The target was the toxin RelE3 from Gammaproteobacteria.

Target sequence: MATVVYSARALDHLEQAFAFLRRENPRAARESVVAIRSAATLLAAHPLAGRRLHGDIRELVISFGQTGYVALYRFVPARQEIRILAIRHQRELHYRP

Starting antibody Fv, with VH and VL each numbered sequentially: VH: EVQLQQSGPVLVKPGASVKISCKASGYTFTDSFMHWVRQSNGKSLEWIGRIYLLDGITSYKHNFKDKASLTVDKSSSTAYMELHSLTSEDSAVYYCARESLDYWGQGTTLTVSS VL: QAVVTQESALTTSPGETVTLTCRSSTGAVDLDNWANWVQEKPDHLFTGLIAGTNIQNPGVPARFSGSLIGDKAALTITGAQTEDEAIYFCALRYGDNRVFGGGTKLTVL

All structures and binding outcomes here came from computational prediction, and none was measured in an assay.

## Round 1: VL D32L

VL D32L was predicted to be deleterious. In CDR-L1, D32 had only grazed target R9, and the leucine variant could not be placed reliably on the target. A carboxylate near an arginine can attract it even without close contact, so losing the charge may have mattered.

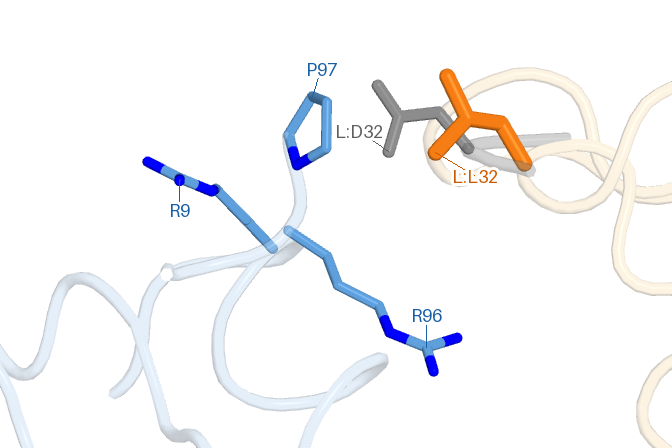
VL D32L is shown near target R9, R96 and P97, with the old side chain gray, the new one orange and target residues blue. Only one of the repeated predictions is pictured each time, with dashes for its possible hydrogen bonds; the text counts only contacts that most of the models share.

## Round 2: VH L54E/S100A and VL R93Y

With VH L54E/S100A and VL R93Y, predicted affinity decreased. VH L54 had rested against target V33 and R37, VH S100 had brushed E15, Q16 and A19, and VL R93 had formed a salt bridge with D12. The variant's binding mode was uncertain. Losing a hydrophobic contact or the salt bridge could each have been responsible.

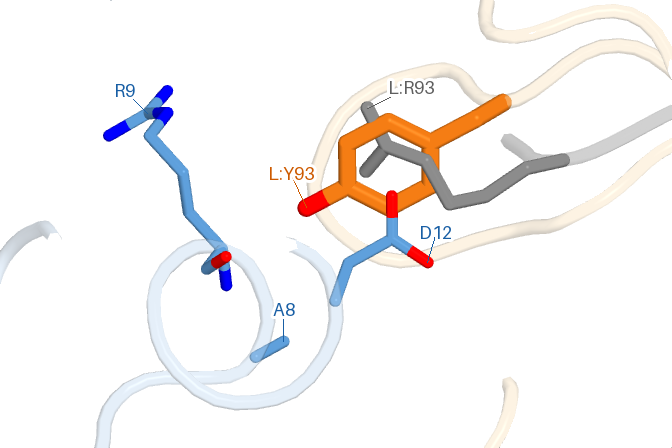
VL R93Y is shown with target A8, R9 and D12.

## Round 3: VH Y52L and VL G52N

The pair VH Y52L and VL G52N was predicted to be neutral, and the starting design remained the incumbent. In CDR-H2, tyrosine had covered target L14 and F18, whereas leucine only skimmed L14. VL position 52 touched target Q16 lightly both before and after. Nearby, VL W34 traded target H13 for E15, and VH D31 lost its backbone hydrogen bond to target R22. The tyrosine ring therefore seemed dispensable, at least in this combination.

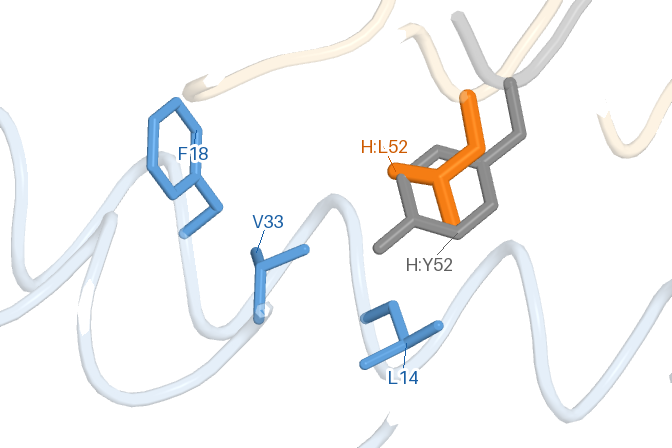
VH Y52L is shown with target L14, F18 and V33.

## Round 4: VH Y52V/L54V

VH Y52V/L54V ranked lower than the incumbent. The original CDR-H2 residues had together spanned target L14, F18, V33 and R37, and the model found no dependable placement for the variant. Valine is hydrophobic but short, so two valines perhaps could not reach across this patch.

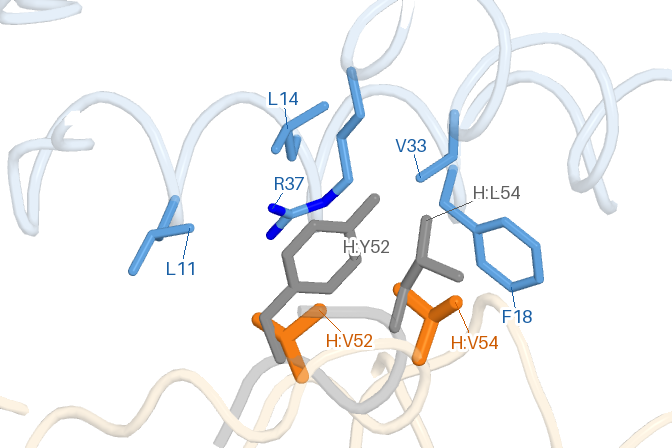
VH Y52V/L54V is shown with target L11, L14, F18, V33 and R37.

## Round 5: VH F33Y

Predicted affinity was lower with VH F33Y. This CDR-H1 phenylalanine had nestled among L11, L14, E15 and F18 on a target helix. Adding just a hydroxyl left the complex uncertain, which suggested a snug, largely nonpolar site with little tolerance for a polar group.

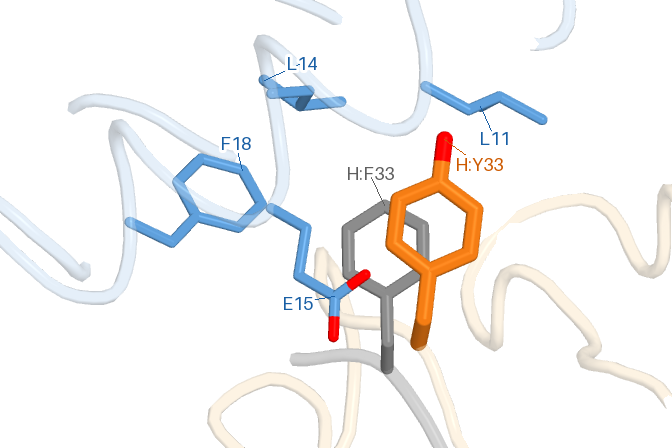
VH F33Y is overlaid on the earlier design's pose beside target L11, L14, E15 and F18.

## Round 6: VH D31W/I57L/E99Q

VH D31W/I57L/E99Q was inferior by the score. D31 and E99 had both formed salt bridges with target R22, while I57 had lain against target Y6 and L11. No trustworthy structure emerged for the variant. Removing both acidic partners of R22 was a plausible cause, although the added bulk at 31 or altered branching at 57 could have contributed.

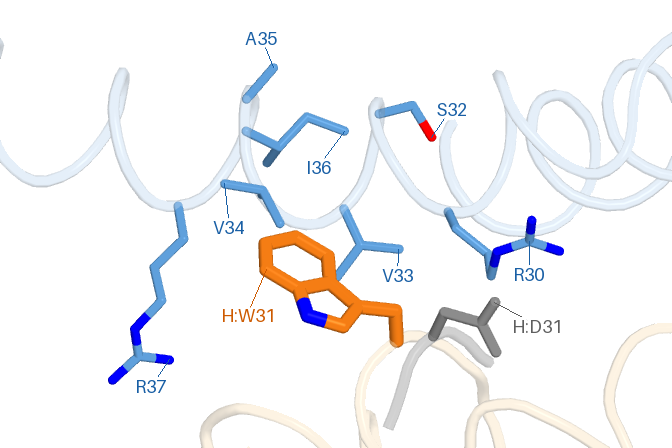
VH D31W is overlaid on the earlier design's pose near target R30, V33 and R37.

## Round 7: VH R50L and VL D32Y

Combining VH R50L with VL D32Y decreased predicted affinity. From CDR-H2, R50 had bridged target D12 and E15, hydrogen-bonded to the A8 backbone and leaned on L11. Leucine can supply only the nonpolar part of that chemistry. The variant's position was unresolved, and because VL D32 also lost its charge near target R9, the cost could not be assigned to either substitution.

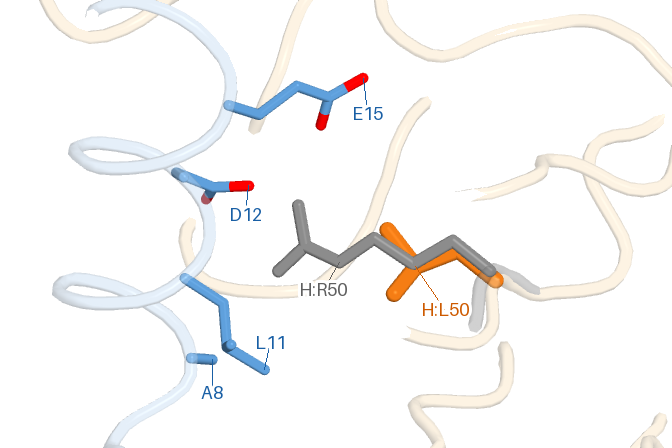
VH R50L is overlaid on the earlier design's pose with target A8, L11, D12 and E15.

## Round 8: VH S100A and VL D96N

VH S100A with VL D96N ranked higher and became the incumbent. In CDR-H3, alanine kept serine's light contacts with target E15 and A19 but not Q16. In CDR-L3, asparagine sat against target A8 as aspartate had. VH E99 gained contact with target E15, while VH D31 lost its backbone hydrogen bond to R22.

These small shifts did not clearly explain the gain. Both substitutions made a side chain near a target alanine less polar, which may have lowered the cost of shedding water.

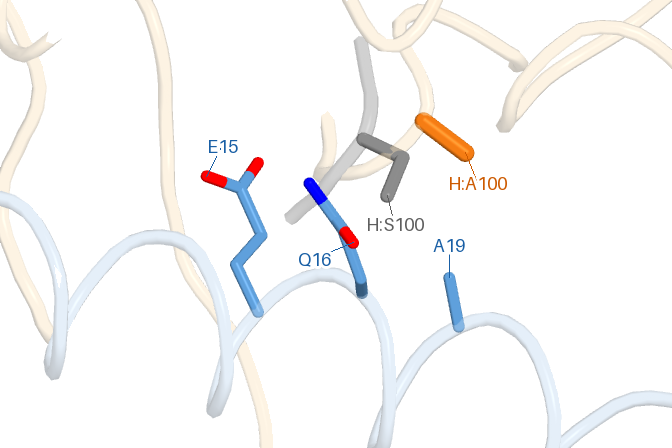
VH S100A is shown with target E15, Q16 and A19.

## Round 9: VH R50G/D55T

VH R50G/D55T was predicted to be strongly deleterious. D55 had made no consistent target contact, but glycine at 50 removed the side chain that engaged target A8, L11, D12 and E15. The variant could not be positioned with confidence. Loss of the arginine was the likelier cause, though it was not tested alone.

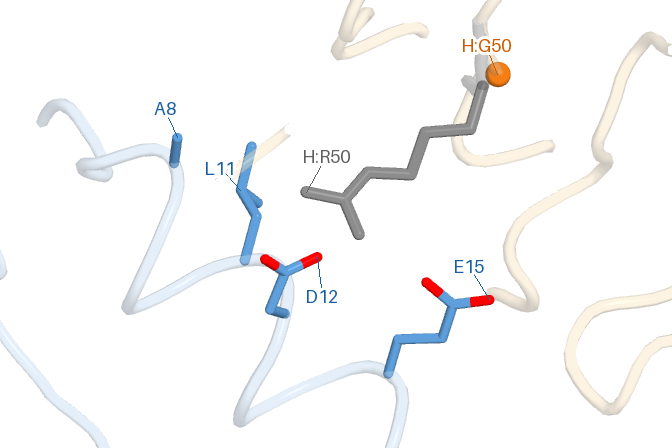
VH R50G is overlaid on the earlier design's pose with target A8, L11, D12 and E15.

## Round 10: VL W34H

Predicted affinity fell sharply with VL W34H. In the incumbent, this CDR-L1 tryptophan had lain against target Q16, and the histidine variant gave no reliable complex. One contact hardly explained so large a drop. The small, polar imidazole may have been a poor fit for a position that favored a more hydrophobic ring.

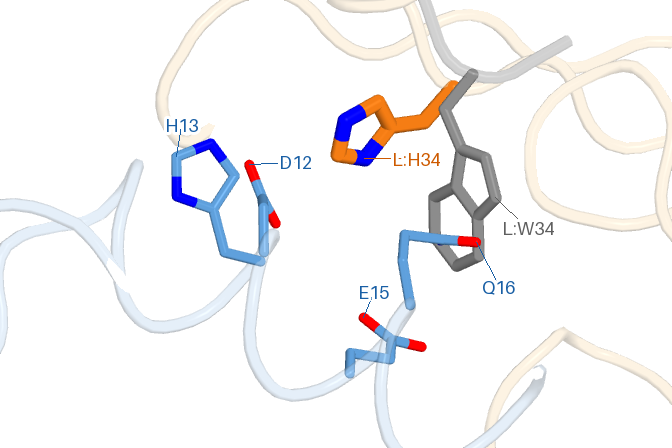
VL W34H is shown with target D12, H13, E15 and Q16.

## Round 11: VH R50I and VL I55Q

The design carrying VH R50I and VL I55Q ranked much lower. Isoleucine could not reproduce the arginine's salt bridges to target D12 and E15, and glutamine put a polar group where CDR-L2 I55 had met target F20 and R23. The binding mode was again uncertain. Every replacement of VH R50 had now fared poorly, though always alongside another substitution.

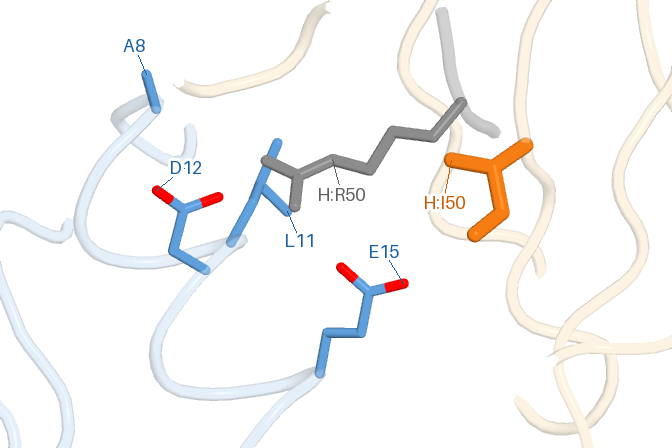
VH R50I is shown with target A8, L11, D12 and E15.

## Round 12: VH A100S and VL R93L/N96D

VH A100S with VL R93L/N96D was inferior by the score. This reversed both round 8 substitutions, beside target E15, A19 and A8, and removed the salt bridge from VL R93 to target D12. The model could not settle on a complex. The result fit a preference for arginine at VL 93, but the reversions alone could have explained the decline.

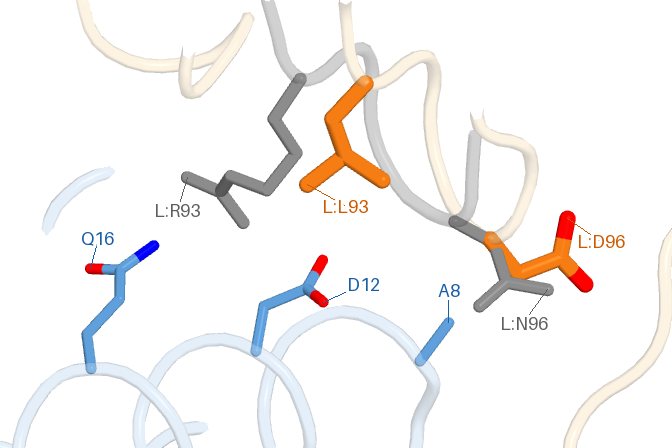
VL R93L/N96D is shown with target A8, D12 and Q16.

## Round 13: VH G56E and VL W34Y/Q56Y

Predicted affinity increased with VH G56E and VL W34Y/Q56Y, and all three were carried forward. VL Y34 kept tryptophan's contact with target Q16, added D12 and hydrogen-bonded to H13. VL Y56 only brushed target R23, where glutamine had made a backbone hydrogen bond, and VH 56 had no persistent contact as either residue.

VH D31 regained its backbone hydrogen bond to target R22, while VH R50 lost its bond to A8 and its close packing with D12. The most visible gains were at VL Y34, but the round did not isolate its contribution.

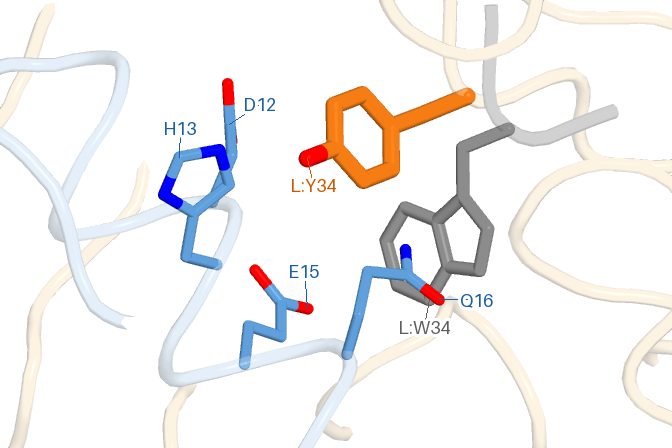
VL W34Y is shown with target D12, H13, E15 and Q16.

## Round 14: VH F33D/A100S

VH F33D/A100S ranked far below the incumbent. F33 had filled the site formed by target L11, L14, E15 and F18, and A100 had made a backbone hydrogen bond with E15. No convincing complex was predicted. Aspartate would bring a negative charge among hydrophobic residues and next to a glutamate, a likely mismatch, although the return to serine may have added to the loss.

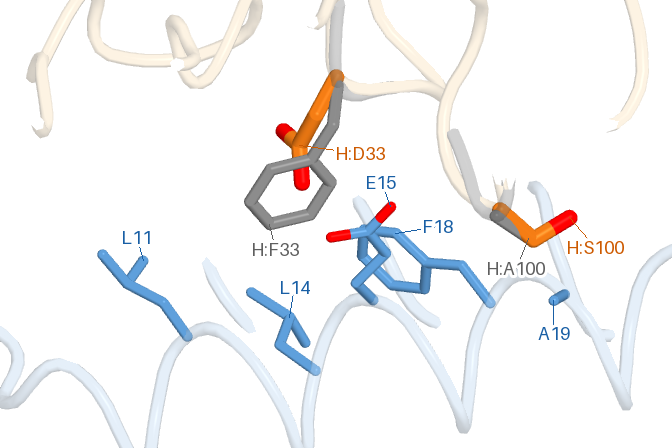
VH F33D/A100S is overlaid on the earlier design's pose with target L11, L14, E15, F18 and A19.

## Round 15: VL Y56R/N96Y/R98Y

With VL Y56R/N96Y/R98Y, predicted affinity was much lower. CDR-L3 R98 had formed salt bridges with target D12 and E15, whereas tyrosine merely grazed D12. VL R56 lost tyrosine's faint contact with target R23, and VH F33 lost contact with F18. VL Y96 sat more firmly against target A8 than asparagine had. That extra packing apparently could not offset the losses, of which the salt bridges looked the most serious.

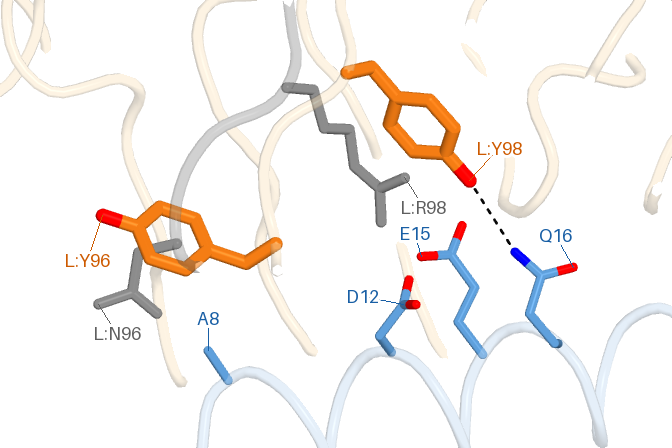
VL N96Y/R98Y is shown with target A8, D12, E15 and Q16.

## Round 16: VL Y34F

VL Y34F was predicted to be strongly beneficial and gave the new incumbent. Tyrosine had touched target D12 and Q16 and hydrogen-bonded to H13, yet phenylalanine made no lasting target contact. The gains appeared elsewhere: VH D31 formed a salt bridge with target R22, VH D55 formed one with R37, and VH R50 recovered its hydrogen bond to the A8 backbone.

Removing the hydroxyl may have let the Fv seat better as a whole. A residue's own contacts were thus a poor guide to its value.

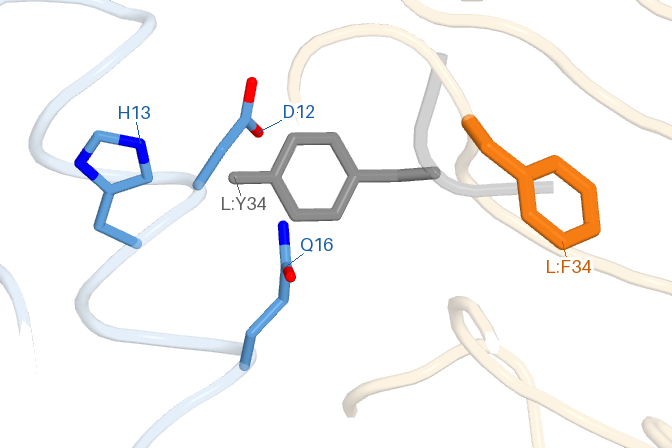
VL Y34F is shown with target D12, H13 and Q16.

## The resulting design

The best design overall carried VH G56E/S100A and VL W34F/Q56Y/D96N. It ranked far higher than the start, and its interface was modelled with confidence.

Final sequence: VH: EVQLQQSGPVLVKPGASVKISCKASGYTFTDSFMHWVRQSNGKSLEWIGRIYLLDEITSYKHNFKDKASLTVDKSSSTAYMELHSLTSEDSAVYYCAREALDYWGQGTTLTVSS VL: QAVVTQESALTTSPGETVTLTCRSSTGAVDLDNFANWVQEKPDHLFTGLIAGTNIYNPGVPARFSGSLIGDKAALTITGAQTEDEAIYFCALRYGNNRVFGGGTKLTVL

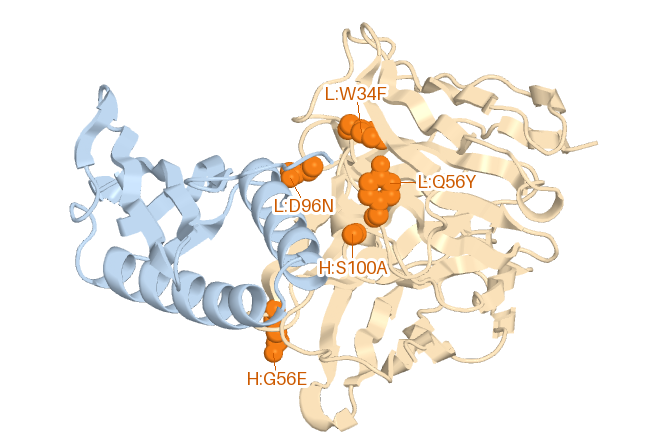
The final complex is shown with the target pale blue, the binder pale orange and side chains that differ from the start as orange spheres.

The predictions favored a hydrophobic center with complementary charges around it. Target L11, L14, E15 and F18 were best served by phenylalanine at VH 33, with VH Y52, L54 and I57 and VL I55 extending the packing. The acidic pair D12 and E15 was met by arginines at VH 50, VL 93 and VL 98, plus a hydrogen bond from VH H35. Target arginines paired with acids: R22 with VH D31 and E99, R37 with VH D55, R23 with VH D102, and R9 with VL D32.

At VL 34, the predictions clearly preferred phenylalanine, and they favored VH A100 and VL N96 as a pair. They argued against polar groups at VH 33, histidine at VL 34, leucine at VL 32 and shortening VH 52 and 54 together. They also disfavored neutralizing the arginines facing D12 and E15 or the acids facing R22, though that evidence came only from combined substitutions.